# Editing a nanobody against a Saprospirales DUF3024 protein

A phenylalanine on a helix marks this site on the DUF3024 domain-containing protein from Saprospirales. To one side lie helical residues, some hydrophobic and some charged, and to the other runs a loop with two adjacent prolines.

Target sequence: MKSKDIQKGTTPEQAHELLYKYHEFIRPPEEIRNKLDIGYSFDGRYIEFFEIRPDWTDKTIIRHHPYAKIRYVKAHGVWRLFWRRASGKWETYKPFPESSDLGDLLEVIDEDSYGCFKG

Starting nanobody: QVQLQESGGGLVQPGGSLRLSCAASGRLSGKNWMSWFRQAPGKEREFVAVALWSGDNTFYADSVQGRFTVSRDDAKNTVYLQMNSLKPEDTAVYYCAIEVRLPGYSKSYYWGQGTQVTVSA

Structure prediction before any mutation:
């Protein structure tokens, strides 16, 4: 059952399309992307989101500032959410650490109730 | 649907100031970005400023950085553009735009009708 299977969780294969749609959704307006953009990477296991900003003194230098990481744990069929501390260290996002539904974690990142994902 | 109305445009001398307002009628459901654009005769519409859904995140075109300030009042669904040290090159129709996040990873865009700003000696 297509709709029932979709509700059970997100597989890494399904994640590619969801991430594409989500990325289009969170990107700033095209007109400011030369000053701020959002990127992500996904290697089948780790998803990382980062802000993209040019260096103010040398605009040919592009800086990436990671702000969220999500790891797929195949053994349990779940995605685990991490946030980046000021030290640069990744830490489990204890308020909502995991979900079988990747969309749940993307929503948590967007709400950012505790200010952990936006600098 | 949401309708946007700009106000505050007019004629001003170089070095002067104007404050533009843009009020949204209707309900803005979800996070939104409020922006200002402008278009001079014979030119393409260009970005001026944006306030992301928190008023602390603002971005400006290089040509207005340090002279213009964008701000928002979420209780009134209103975005403002304070324009100081105005130059003849700032002469344009100024438009506000609102990009609203919607469920299902979709967006809606709303544009105002524009307000004329003329800077002349």
């Amino acid at each position: 059952m297509k709709s029932k299977d979709i509700q059970k969780g997100t597989t890494p294969e399904q994640a590619h399309e969801l991430l594409y749609k989500y990325h289009e959704f969170i990107r700033p307006p095209e007109e400011i992307r030369n000053k701020l953009d959002i990127g992500y990477s996904f290697d089948g296991r780790y998803i990382e989101f980062f802000e993209i900003r040019p260096d103010w003194t040398d605009k040919t230098i592009i800086r990436h500032h990671p702000y969220a990481k999500i790891r797929y744990v195949k053994a349990h069929g779940v995605w685990r959410l991490f946030w980046r501390r000021a030290s640069g260290k990744w830490e489990t996002y204890k308020p909502f650490p995991e979900s079988s539904d990747l969309g749940d974690l993307l929503e948590v990142i967007d709400e950012d109730s505790y200010g952990c994902f936006k600098g | 649907q949401v309708q946007l109305q700009e106000s505050g445009g007019g004629l001003v001398q170089p070095g002067g100031s104007l404050r533009l307002s843009c009020a949204a009628s209707g309900r803005l459901s979800g996070k939104n970005w409020m922006s200002w654009f402008r278009q001079a005769p014979g030119k393409e519409r260009e970005f001026v400023a944006v306030a992301l859904w928190s008023g602390d995140n603002t971005f400006y075109a290089d040509s207005v950085q340090g002279r213009f300030t964008v701000s928002r009042d979420d209780a009134k669904n209103t975005v403002y553009l304070q324009m100081n040290s105005l130059k003849p090159e700032d002469t344009a129709v100024y438009y506000c735009a609102i990009e609203v996040r919607l469920p299902g990873y979709s967006k809606s865009y709303y544009w105002g009708q524009g307000t004329q700003v003329t800077v002349s000696a």

Every structure here is computed, and every statement about binding comes from a prediction, not a measurement.

That phenylalanine, target F25, meets R101, Y105 and K107 of the binder's CDR3. Binder W33 in CDR1 covers target P28 and P29, while binder F37, F47, V50 and F59 follow the same loop across target E31, I32, K35 and L36. Each mutant is built on the current lead and compared with it.

## Mutant 1: Y to V at position 105

This edit is predicted to be strongly deleterious. Binder Y105 rests against target L18, K21, Y22 and F25, and with valine the nanobody cannot be placed reliably. The short, branched side chain probably cannot span this helical patch. The starting design remains the current lead.

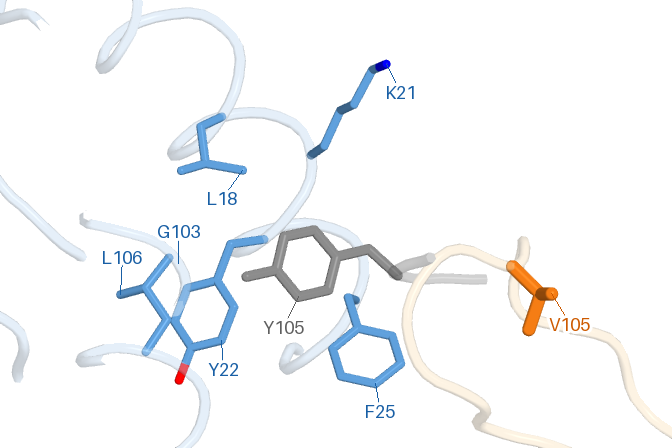
Y to V at position 105, laid onto the earlier pose, with the old side chain gray, the new one orange, and target residues including L18, Y22 and F25 blue. Here and below, any dashes link polar atoms that lie close in one sampled model; the text follows the consensus of the predictions, so the two can differ.

## Mutant 2: N to R at position 32, Y to F at position 105

The pair comes out ahead in the prediction and becomes the current lead. Binder N32 has no stable partner, whereas R32 lies against target F25 and hydrogen-bonds to its backbone. Binder F105 keeps target L18, Y22 and F25 and trades K21 for L106 and E107, perhaps because a ring without a hydroxyl settles better among the leucines. Binder K31 and K107 each lose a hydrogen bond to the target backbone, and R101 leaves target I26. Either edit could account for the gain.

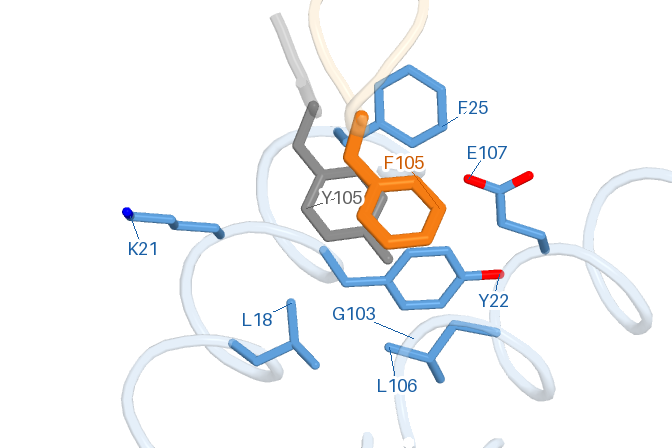
Y to F at position 105, among target L18, Y22, F25, L106 and E107.

## Mutant 3: F to M at position 59, F to Y at position 105

A large predicted loss follows. In the current lead, binder F59 in CDR2 covers target I32, K35 and L36 while F105 occupies the helical patch; the mutant has no dependable pose. Disturbing both ends of the interface together may be too much.

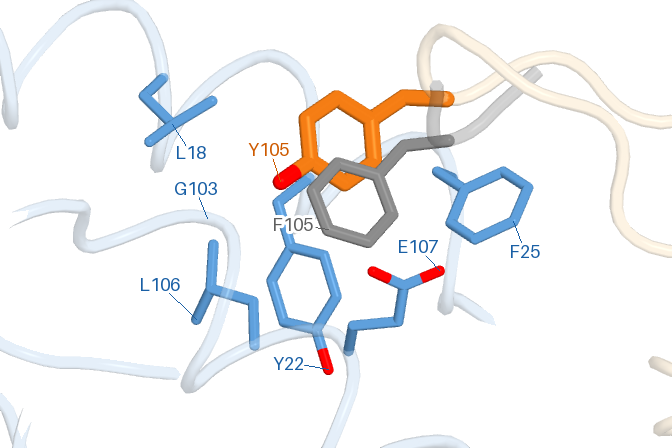
F to Y at position 105, beside target L18, Y22, F25 and L106.

## Mutant 4: W to Y at position 33, S to E at position 54

These edits are predicted to be neutral and are not kept. Binder Y33 lies on target P28 and P29 as tryptophan does, suggesting that either aromatic face suits the proline rings. Binder position 54 goes from having no stable contact to grazing target K118.

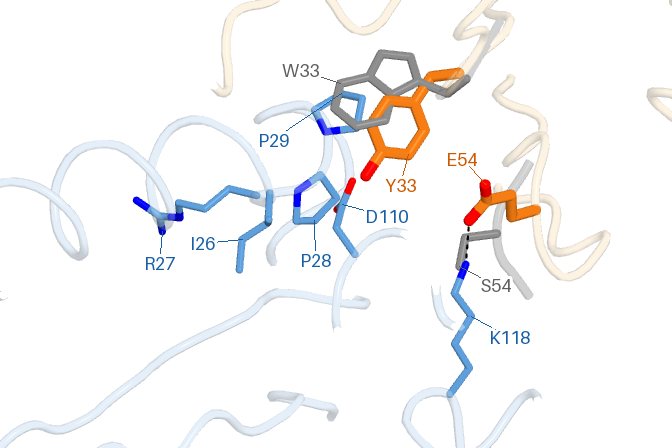
W to Y at position 33 and S to E at position 54, with target P28, P29 and K118.

## Mutant 5: G to Y at position 55, F to V at position 59, R to L at position 101

This mutant is predicted to bind far more weakly, and no reliable complex emerges. Binder G55 only brushes target K118, but F59 covers the target loop and R101 forms a salt bridge with target D110. The lost ring, the lost charge and the added bulk could each contribute.

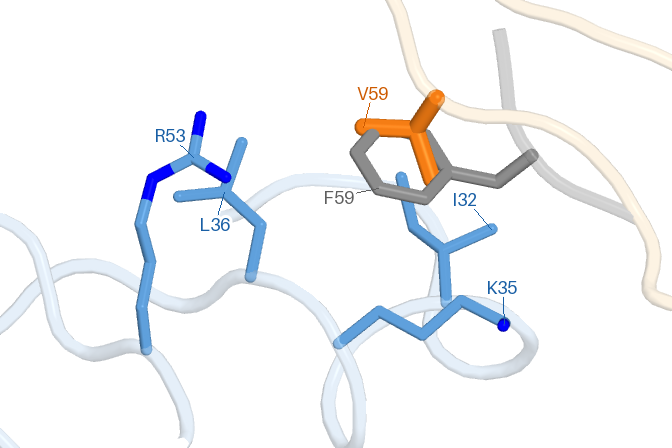
F to V at position 59, near target I32, K35, L36 and R53.

## Mutant 6: S to D at position 35, F to Q at position 105, S to R at position 106

The prediction puts this combination far behind, with no trustworthy pose. Binder S35 and S106, which skim target P29 and F25 respectively, become larger and charged. Meanwhile, polar glutamine replaces binder F105 and is probably a poor match for the target's leucines and rings.

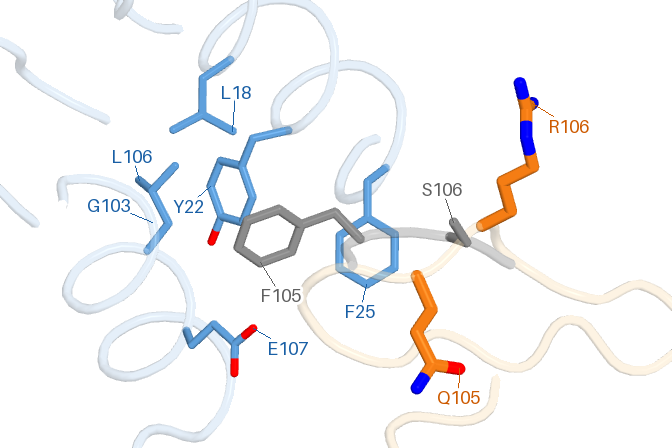
F to Q at position 105 and S to R at position 106, laid onto the earlier pose, with target L18, Y22 and F25.

## Mutant 7: L to V at position 52, F to P at position 59, R to L at position 101

The result is a predicted loss. Binder L101 touches target F25 and I26 but cannot pair with D110. Binder P59 gives up target I32, and binder V52 settles on target L36. The pose shifts, giving binder W33 new contacts that apparently do not compensate. Since L101 allows a pose here, it is unlikely to explain mutant 5 alone.

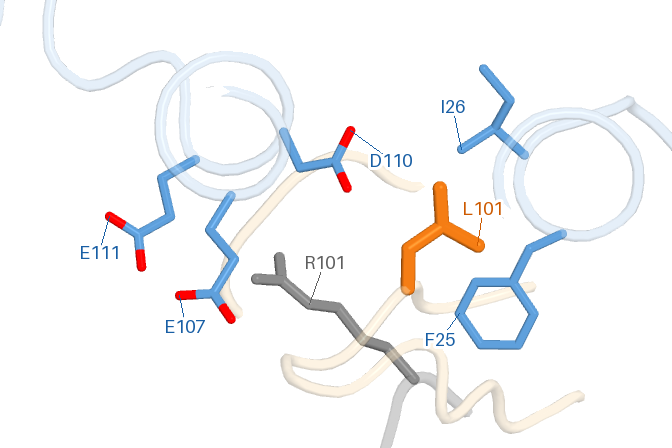
R to L at position 101, with target F25, I26 and D110.

## Mutant 8: W to R at position 33, F to V at position 105

Together these edits are predicted to be highly deleterious. They remove the binder's rings from both the target's proline pair and its helical patch, and no convincing pose remains. Valine at 105 is a likely contributor, given mutant 1.

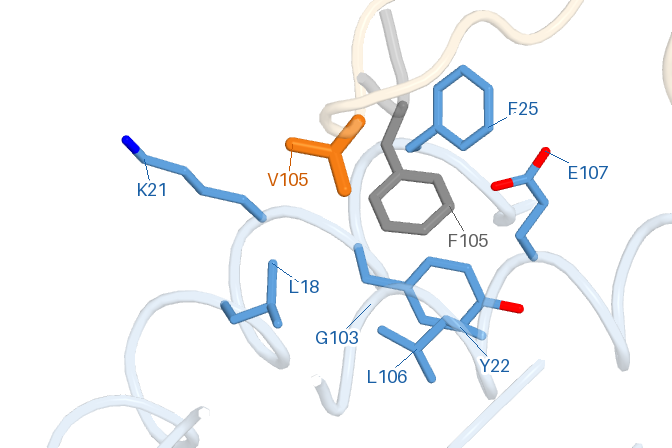
F to V at position 105, with target L18, Y22, F25 and L106.

## Mutant 9: N to E at position 57, R to K at position 101, S to T at position 106

This mutant is predicted to bind more tightly, and all three edits carry forward. Where binder N57 only grazes target R53, E57 forms a salt bridge. Binder K101 keeps target F25 and pairs with E107 as well as D110, while binder T106 lightly touches target K21 and F25. Better charge pairing is a plausible cause, though no edit is isolated.

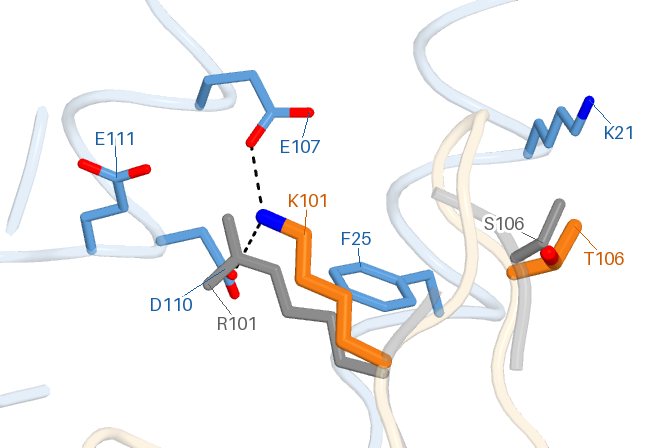
R to K at position 101 and S to T at position 106, with target K21, F25, E107 and D110.

## Mutant 10: G to E at position 104, F to G at position 105

The predicted loss is large. The backbone of binder G104 hydrogen-bonds to target K21 and binder F105 fills the helical patch, but neither replacement holds a contact. Glycine has no side chain to bury, and moving it along by one position may also reshape CDR3.

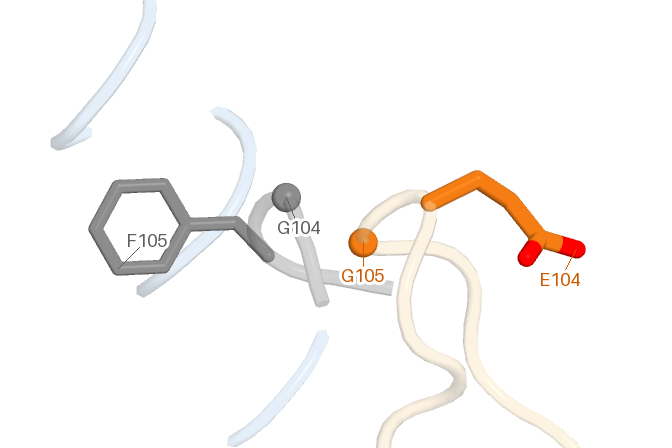
G to E at position 104 and F to G at position 105, with the old binder laid onto the new pose and no target residue close enough to draw.

## Mutant 11: F to V at position 105

Valine alone comes out far behind in the prediction. None of the ring's contacts survives, and the pose shifts. Binder K101 loses its salt bridge to target D110, G104 its bond to target K21, and K107 its packing on target F25. The ring therefore seems to anchor its CDR3 neighbours too.

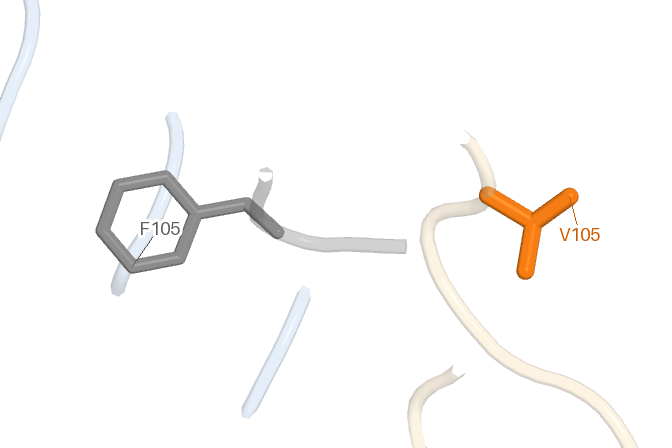
F to V at position 105, with the old binder laid onto the new pose and no target residue within drawing range.

## Mutant 12: E to P at position 99, F to Y at position 105

Weaker binding is predicted. Binder P99 gains contact with target F25, while binder Y105 leaves F25, picks up target K21 and hydrogen-bonds to the backbone of target E107. Elsewhere, binder F37 loses target E31, Y60 its bond to target K35, and K101 its salt bridge to target D110. The new contacts appear not to repay these losses.

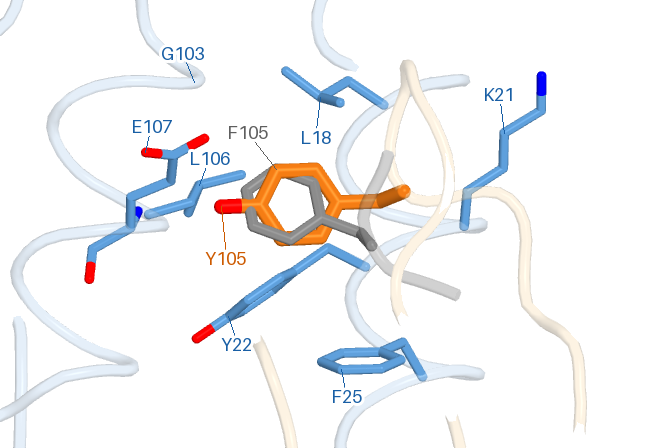
F to Y at position 105, among target K21, Y22, F25 and E107.

## Mutant 13: W to Q at position 33, K to M at position 107

This pair is predicted to be strongly deleterious. Binder W33 spans target P28, P29 and I32, whereas Q33 reaches only P29. Binder M107 still touches target F25 but lacks lysine's hydrogen bonds to the backbone of target F25 and R27. Both losses may matter, despite new contacts between binder K31 and target E111.

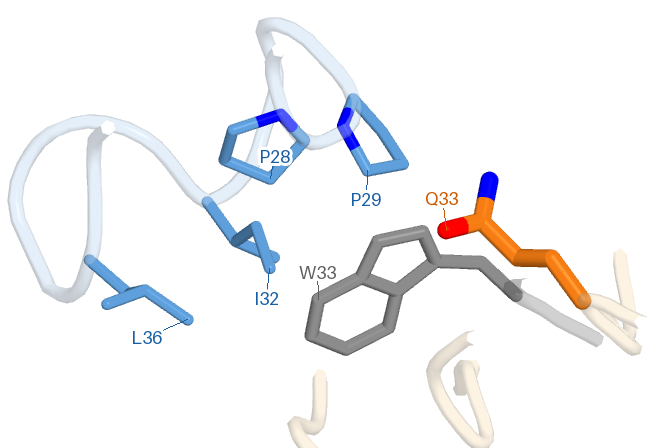
W to Q at position 33, beside target P28, P29, I32 and L36.

## Mutant 14: D to S at position 56

Serine is predicted to be beneficial and joins the current lead. Neither residue at this CDR2 position holds a target contact, so direct contacts do not explain the gain. The effect may be indirect, as binder V50 now reaches target P29 and binder E57 rests on target L36.

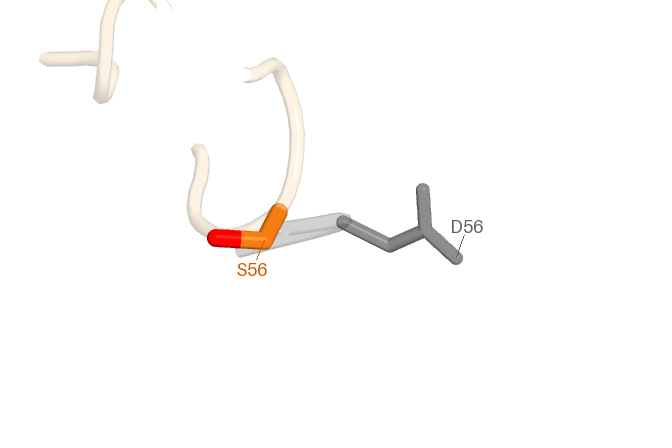
D to S at position 56, with no target residue near enough to draw.

## Mutant 15: E to M at position 99, K to R at position 101, S to Y at position 108

The mutant falls far behind in the prediction. The edited positions offer little explanation: binder 99 and 108 have no stable contacts before or after, and R101 keeps target F25 and D110. The cost may lie elsewhere, since binder R32 releases target F25 and binder V50 leaves target P29.

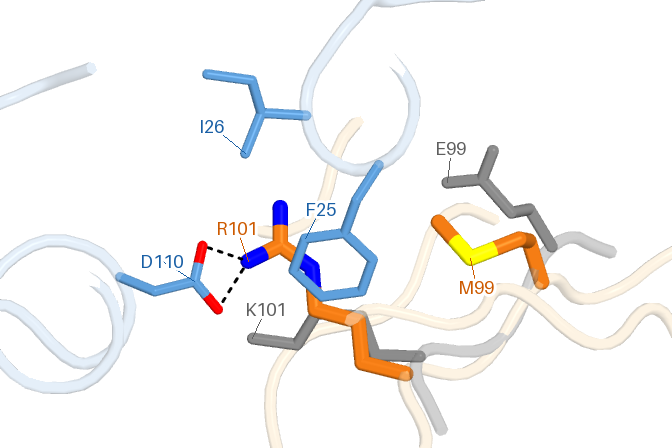
K to R at position 101 and E to M at position 99, with target F25, I26 and D110.

## Mutant 16: R to W at position 32, T to F at position 106

Much weaker binding is predicted. Binder W32 keeps neither arginine's packing on target F25 nor its hydrogen bond to that backbone. Binder F106 now leans on target K21, but binder W33, V50 and E57 each lose a contact along the target loop. The bulky rings may disturb the wider fit.

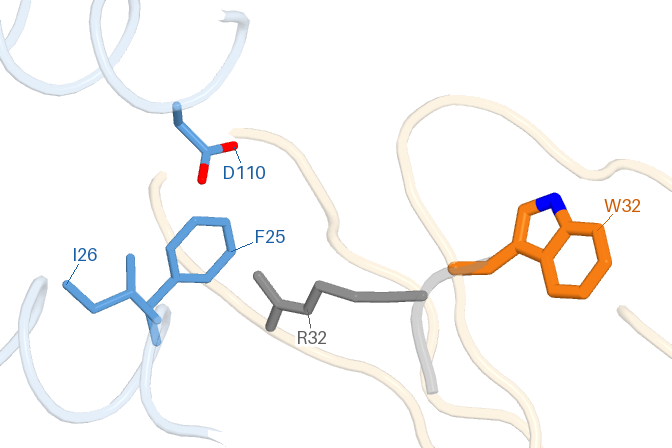
R to W at position 32, with target F25, I26 and D110.

## Mutant 17: F to Y at position 59, F to L at position 105

These edits bring a large predicted loss. Binder Y59 keeps its loop contacts and adds a hydrogen bond to target R53. Binder L105 touches target K21, Y22 and F25 but misses L18, L106 and E107, and binder R32 loses its hydrogen bond. Leucine is the likelier cause, suggesting that hydrophobicity alone is insufficient here.

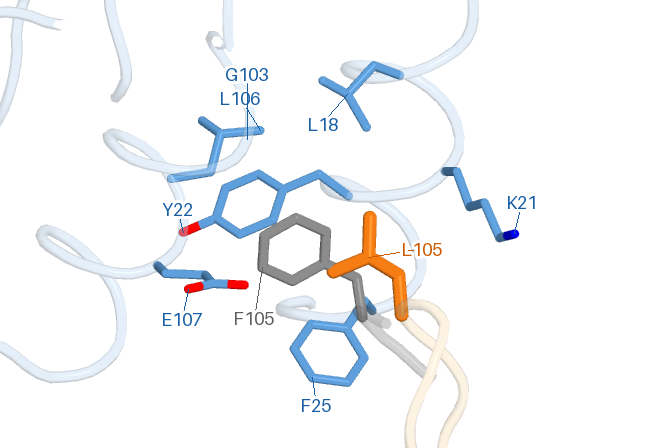
F to L at position 105, among target L18, K21, Y22, F25 and L106.

## Mutant 18: R to I at position 32

On its own, isoleucine is predicted to be highly deleterious. Its short side chain cannot donate a hydrogen bond, and both of arginine's interactions with target F25 vanish. Binder V50 and E57 also lose target P29 and L36, respectively, suggesting that R32 steadies more than its own contact. The current lead stands.

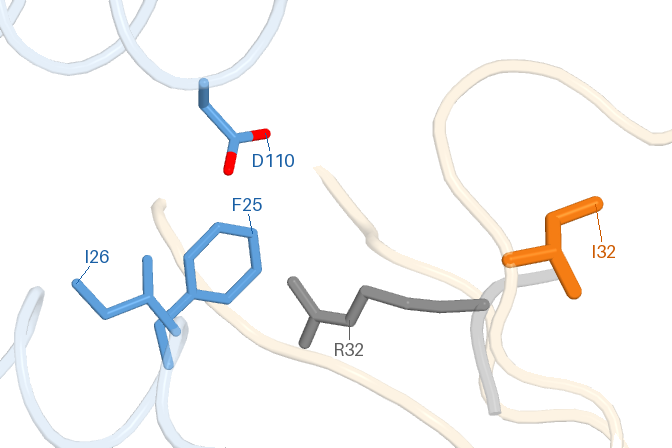
R to I at position 32, with target F25, I26 and D110.

## The final design

Mutant 14 is the best design overall and is predicted to bind far more tightly than the start. It carries N to R at position 32, D to S at 56, N to E at 57, R to K at 101, Y to F at 105 and S to T at 106.

Final sequence: QVQLQESGGGLVQPGGSLRLSCAASGRLSGKRWMSWFRQAPGKEREFVAVALWSGSETFYADSVQGRFTVSRDDAKNTVYLQMNSLKPEDTAVYYCAIEVKLPGFTKSYYWGQGTQVTVSA

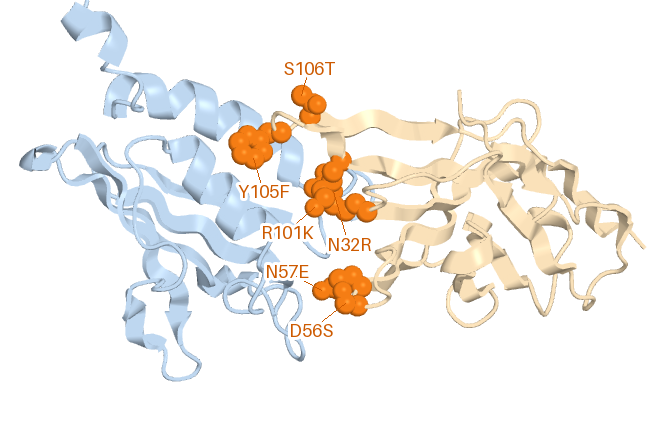
The final complex, with the target pale blue, the binder pale orange and the side chains that differ from the start as orange spheres.

## What this target wants from a binder

The predictions favor surrounding target F25. Phenylalanine at binder position 105 fills the patch that F25 forms with target L18, Y22 and L106. Long, positively charged side chains complete the enclosure: binder R32 and K107 hydrogen-bond to the target backbone, and K101 pairs with target D110.

Along the target loop, the predictions favor an aromatic face at binder 33 over the prolines and phenylalanine at 59 against target I32, K35 and L36, supported by the unedited binder F37, F47 and V50. Glutamate at binder 57 complements target R53, and serine is preferred to aspartate at 56.

The clearest edits to avoid are valine at binder 105 and isoleucine at 32, each a large predicted loss alone. Mutants that otherwise replace binder F105, remove the ring at 33 or 59, or remove the charge at 101 or 107 also fall behind in the prediction, although those edits always come with others.